A binder for this site on a XamI family restriction endonuclease from Actinomycetes had to cover a largely helical surface of mixed chemistry. Aromatic and aliphatic side chains, which favor burial, lay beside charged and polar groups that are costly to strip of water. The starting design was a 76-residue minibinder that met this surface with two helices.

Target sequence: MPQPKPPTWSLTELEQQRQASTELFRHERTSEPLEQYLSQYEVSKAAIDTILEMTVDLETVTESAAEILGDVDLADVARYLASPPISNDDLRTIADTTTTPSKVKKNLESAQNLMNVILMGLDRERFPWVGEGRQASEAERNTAAVSTAAMHAFRWVETWRRHNGKRTQESAVKSFLAQKCGFTEVATRKVLNITQAPAPGEFCGEALVGTRKADIIIRLHDGRLMPIECKVSNSETNSYKRINNDAAVKAVVWTNEFGSVNVVPAAMLSGVFALNNLGYAQEKGLYLLWAHEMEPLKEFLEVAQ

Starting binder: GDDDDKKKRFIKMILMRMLVDLLFIIFDNDEDEEQKKQAKEIFSEVLFFMFNIDDDDNDDVDKKFKSIMEKFEKLF

All structures and binding outcomes here were predicted computationally, and none was measured in an experiment. Each variant was built on the current lead and compared with it.

## Variant 1: F24S

F24S, in binder helix 1, was predicted to be deleterious. The phenylalanine had rested against target N142 and V146, whereas serine found no steady partner. Binder V20, L23 and L47 also lost contacts, suggesting that the large ring supported packing beyond its own position. The starting design remained the lead.

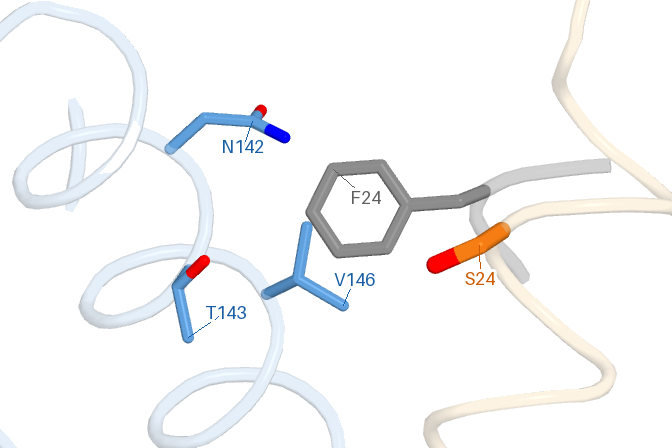
F24S near target N142, T143 and V146, with the old side chain gray, the new one orange and target residues blue. In every panel, a dashed line is a polar contact in that particular model; the description keeps to bonds found in a majority of the models.

## Variant 2: N52D

Computed binding went up with N52D in helix 2. Aspartate kept the asparagine's hydrogen bond to target N234 and added a salt bridge to target R29, although binder L47 lost contact with target L34. Pairing a carboxylate with the arginine may have helped in this background. The variant became the current lead.

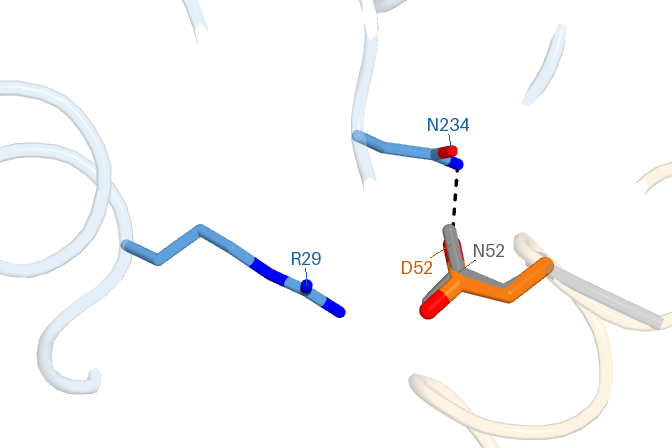
N52D with target R29 and N234.

## Variant 3: L19M

L19M, in helix 1, was predicted to stabilize the complex. Leucine had only grazed target Y37, but methionine packed against it, probably because its longer, unbranched side chain could reach the ring. The mutation was carried forward alongside N52D.

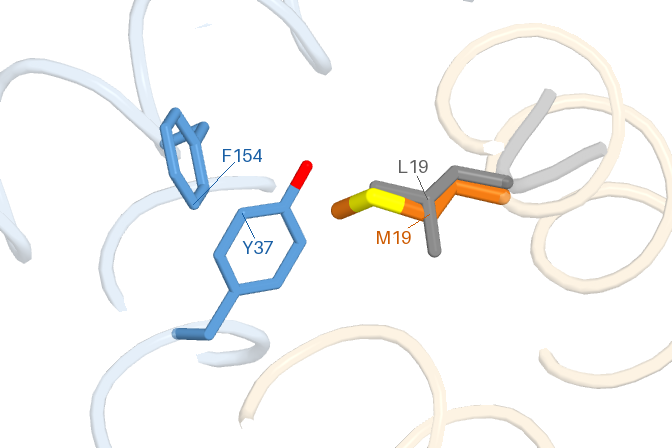
L19M with target Y37 and F154.

## Variant 4: F43W

F43W, in helix 2, was predicted to be strongly deleterious. Phenylalanine had sat against target L34 and Y37, and with tryptophan the binder could not be placed reliably. The larger indole may not have fitted there. The lead was unchanged.

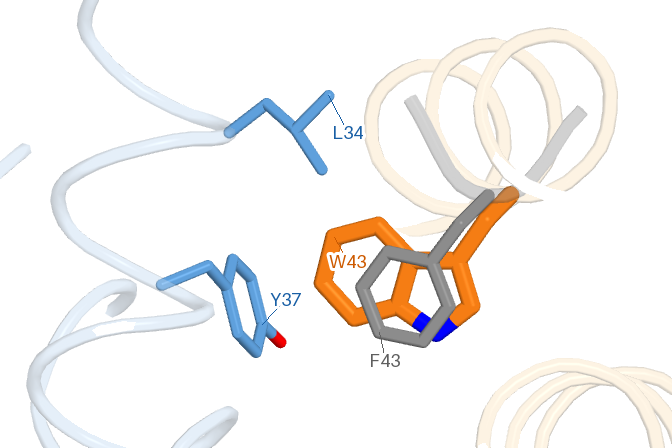
F43W with target L34 and Y37.

## Variant 5: D52N

The reversion D52N was predicted to be neutral. Asparagine lost the salt bridge to target R29 and only brushed target N234, while binder F24 and F48 lost contact with target T143 and P33, respectively. The contacts did not explain why undoing an earlier gain cost so little, but the salt bridge appeared dispensable with M19 present. The lead kept D52.

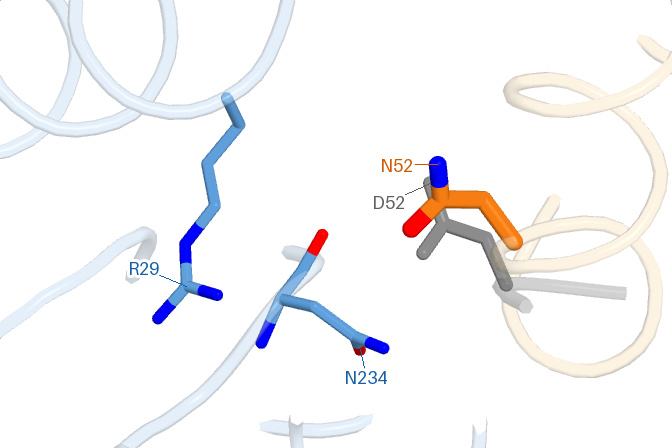
D52N with target R29 and N234.

## Variant 6: V20L, F48W and D52T

Computed binding fell sharply when V20L in helix 1 was combined with F48W and D52T in helix 2. L20 added target V146 to valine's contact with target S147. W48 stayed on target R29 but exchanged target P33 for F25, and T52 had no lasting partner.

Binder M16 also came away from target A150 and F154, and binder L23 from target V146. The added bulk may have shifted helix 1, but no single mutation could be blamed. None was kept.

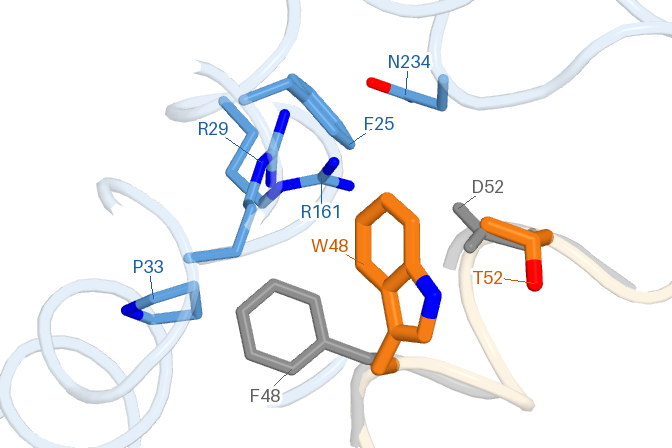
F48W and D52T with target F25, R29, P33, R161 and N234.

## Variant 7: M50P

M50P, in helix 2, was predicted to destabilize the complex severely. Methionine had packed against target F154, and the proline variant gave no trustworthy binding arrangement. Proline lacks the backbone NH needed for helical hydrogen bonding, so it probably distorted the helix as well as removing that contact. M50 stayed.

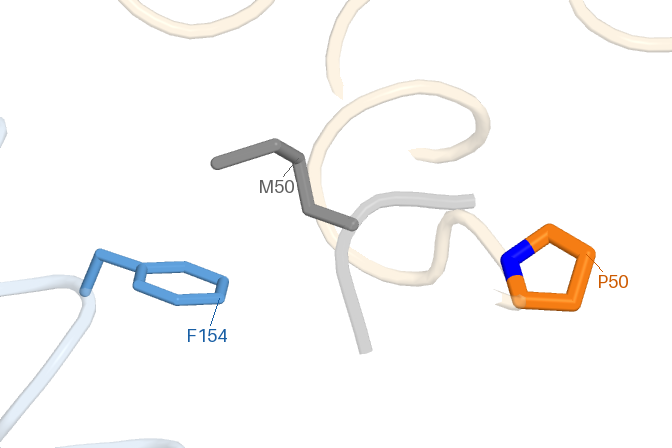
M50P near target F154, with the variant laid onto the earlier design's pose.

## Variant 8: K40I, M50F and D54Q

Together, the helix 2 mutations K40I, M50F and D54Q were predicted to be highly deleterious. K40 had lightly touched target L34 and L38, and isoleucine grazed only L34. F50 met target F154 as methionine had, and neither residue at position 54 engaged the target steadily.

Elsewhere, binder F48 gained target T30 and binder M16 lost target A150. These modest changes did not account for so large a drop, and the lead was retained.

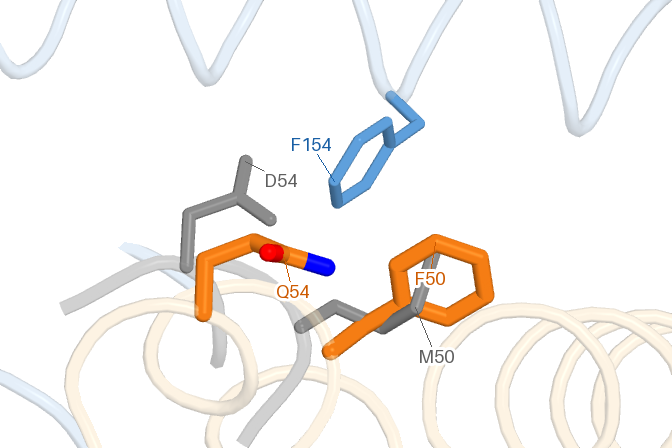
M50F and D54Q with target F154.

## Variant 9: I11V, M18I and F48L

Computed binding rose with I11V and M18I in helix 1 plus F48L in helix 2. Positions 11 and 18 had no steady target contact before or after, and L48 lay against target R29 and P33 just as phenylalanine had. A smaller side chain evidently sufficed there, but the contacts neither explained the gain nor singled out its source. All three mutations entered the lead.

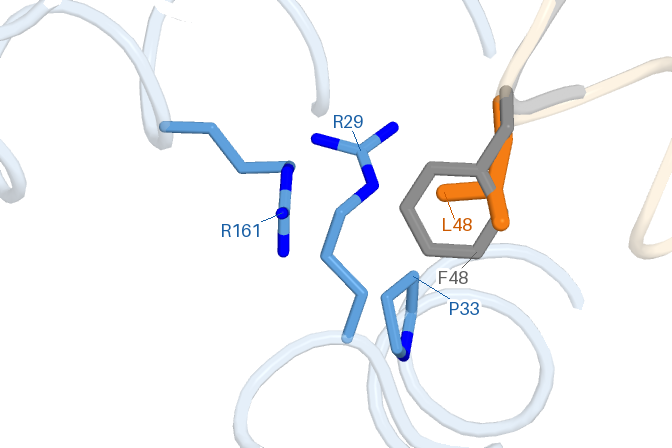
F48L with target R29, P33 and R161.

## Variant 10: L47F

L47F, in helix 2, was predicted to destabilize the complex greatly. Phenylalanine kept leucine's contacts with target P33, Y37 and F154 and added target L34. However, binder L48 lost target P33, and binder D52 lost its salt bridge to target R29. The ring may have wedged this stretch of helix away from the target, despite touching more of it locally. L47 was retained.

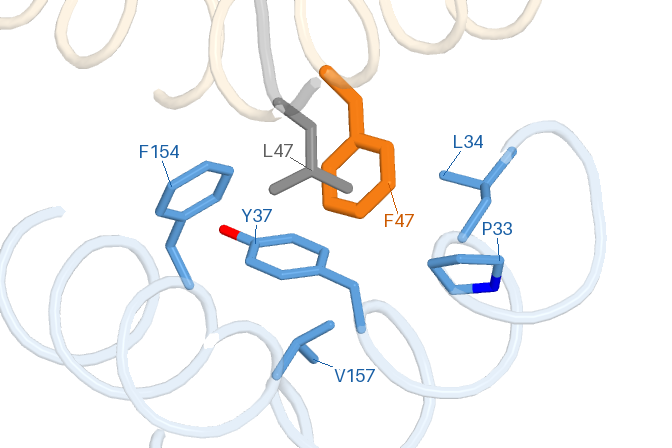
L47F with target P33, L34, Y37, F154 and V157.

## Variant 11: R17Y

R17Y, in helix 1, left computed binding about the same. Arginine had no stable target contact and tyrosine only skimmed target E125, consistent with a peripheral position. The mutation was not adopted.

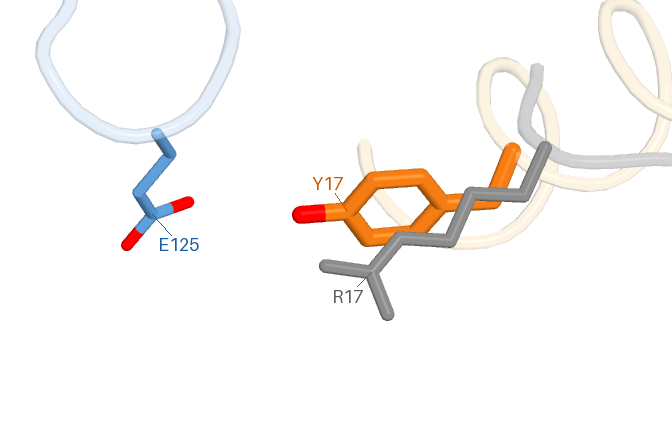
R17Y with target E125.

## Variant 12: F51L

The predicted effect of F51L, in helix 2, was neutral. Leucine contacted the same target residues as phenylalanine (F154, V157, E158 and R161), and binder D52 gained a salt bridge to target R161. Nonpolar packing seemed to matter more here than aromaticity. The lead kept F51.

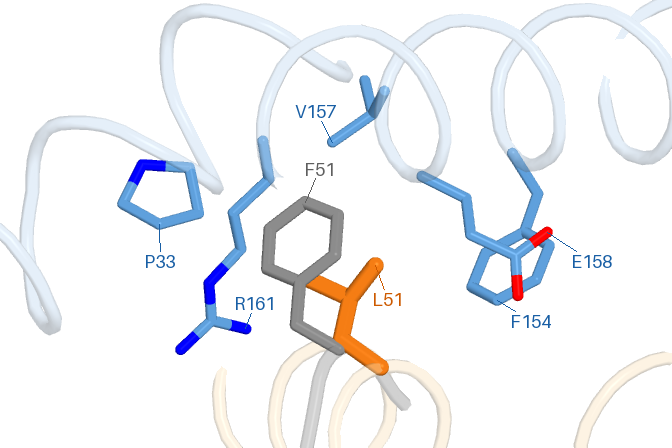
F51L with target P33, F154, V157, E158 and R161.

## Variant 13: L23F, I26R and F27M

Computed binding dropped steeply with L23F, I26R and F27M, all in helix 1. L23 had nestled among target Y37, Y41, V146 and A150, I26 had grazed target L38, and F27 had covered target L38, Y41 and E42. The variant could not be positioned with confidence. Crowding at 23, a charge at 26 or loss of the ring at 27 could each have contributed. All three were discarded.

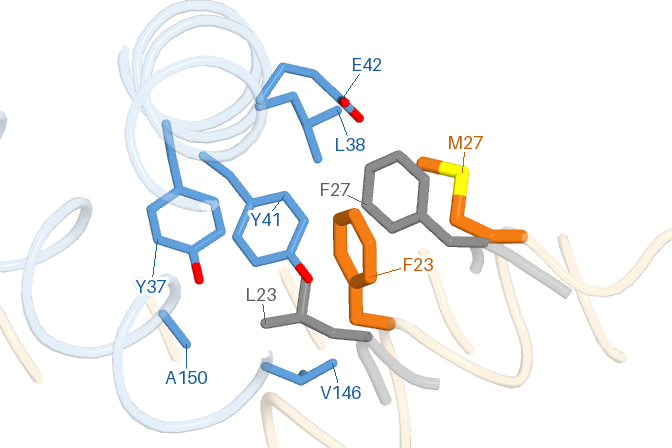
L23F and F27M with target Y37, L38, Y41, E42, V146 and A150.

## Variant 14: L23W

On its own, L23W was predicted to be severely deleterious. Leucine's packing between the target tyrosines and target V146 and A150 gave way to an uncertain binding arrangement. This suggested a space too tight for a large ring, which would also fit the previous variant without proving L23F responsible. The lead stood.

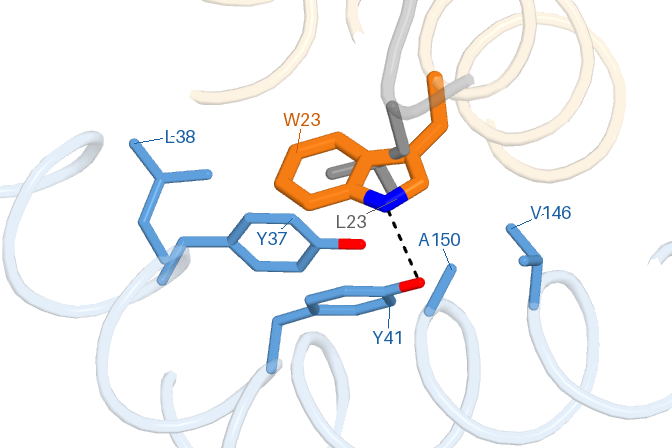
L23W with target Y37, L38, Y41, V146 and A150.

## Variant 15: D52E

D52E, in helix 2, was predicted to be neutral. The longer glutamate still hydrogen-bonded to target N234, but lost aspartate's packing against it and the salt bridge to target R29. As with the asparagine reversion, that bridge seemed unnecessary. D52 was kept.

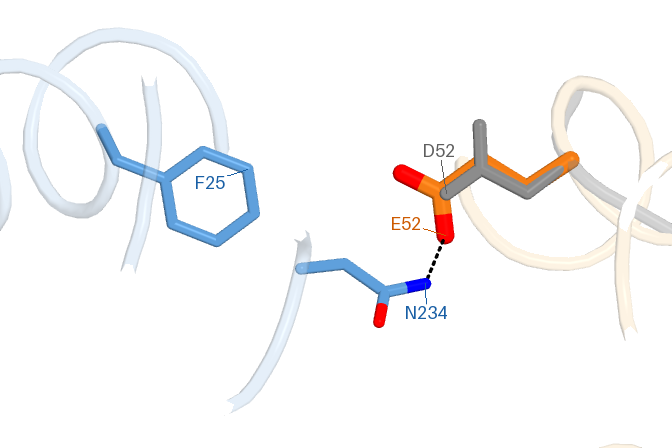
D52E with target F25 and N234, with the old binder laid onto the new pose.

## The final design

Variant 9 was the best design overall, carrying I11V, M18I, L19M, F48L and N52D. Its computed binding was far better than that of the starting design, and its interface was predicted with confidence.

Final binder: GDDDDKKKRFVKMILMRIMVDLLFIIFDNDEDEEQKKQAKEIFSEVLLFMFDIDDDDNDDVDKKFKSIMEKFEKLF

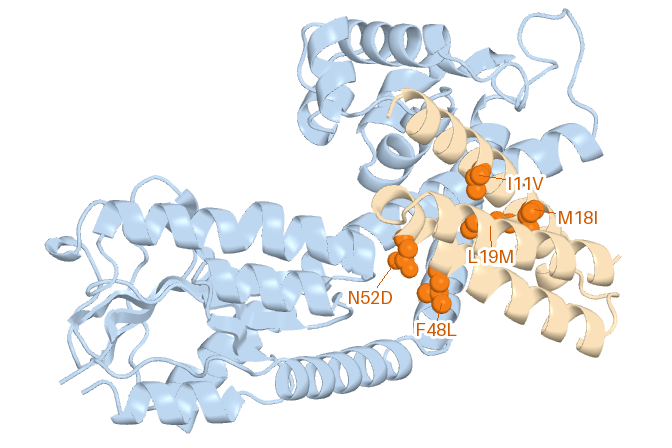
The whole final complex, with the target pale blue, the binder pale orange and side chains that differ from the start as orange spheres.

## What the predictions favor

The predictions favored a closely fitted nonpolar face across both binder helices. On helix 1, this meant methionine at 19 to reach target Y37, leucine at 23 among target Y37, Y41, V146 and A150, and a large hydrophobic residue such as phenylalanine at 24 over target N142 and V146. Binder M16, V20 and F27 completed that face, though none was varied alone.

On helix 2, they favored F43 against target L34 and Y37, L47 against target P33, Y37 and F154, and M50 on target F154. Leucine sufficed at 48 and 51. Position 52 suited a polar residue near target N234, with aspartate preferred at first but asparagine and glutamate comparable in later leads.

The changes to avoid were larger rings at 23, 43 and 47, serine at 24 and proline at 50. An added contact or salt bridge did not by itself raise computed binding, and preserving the fit of the surrounding side chains appeared to matter more.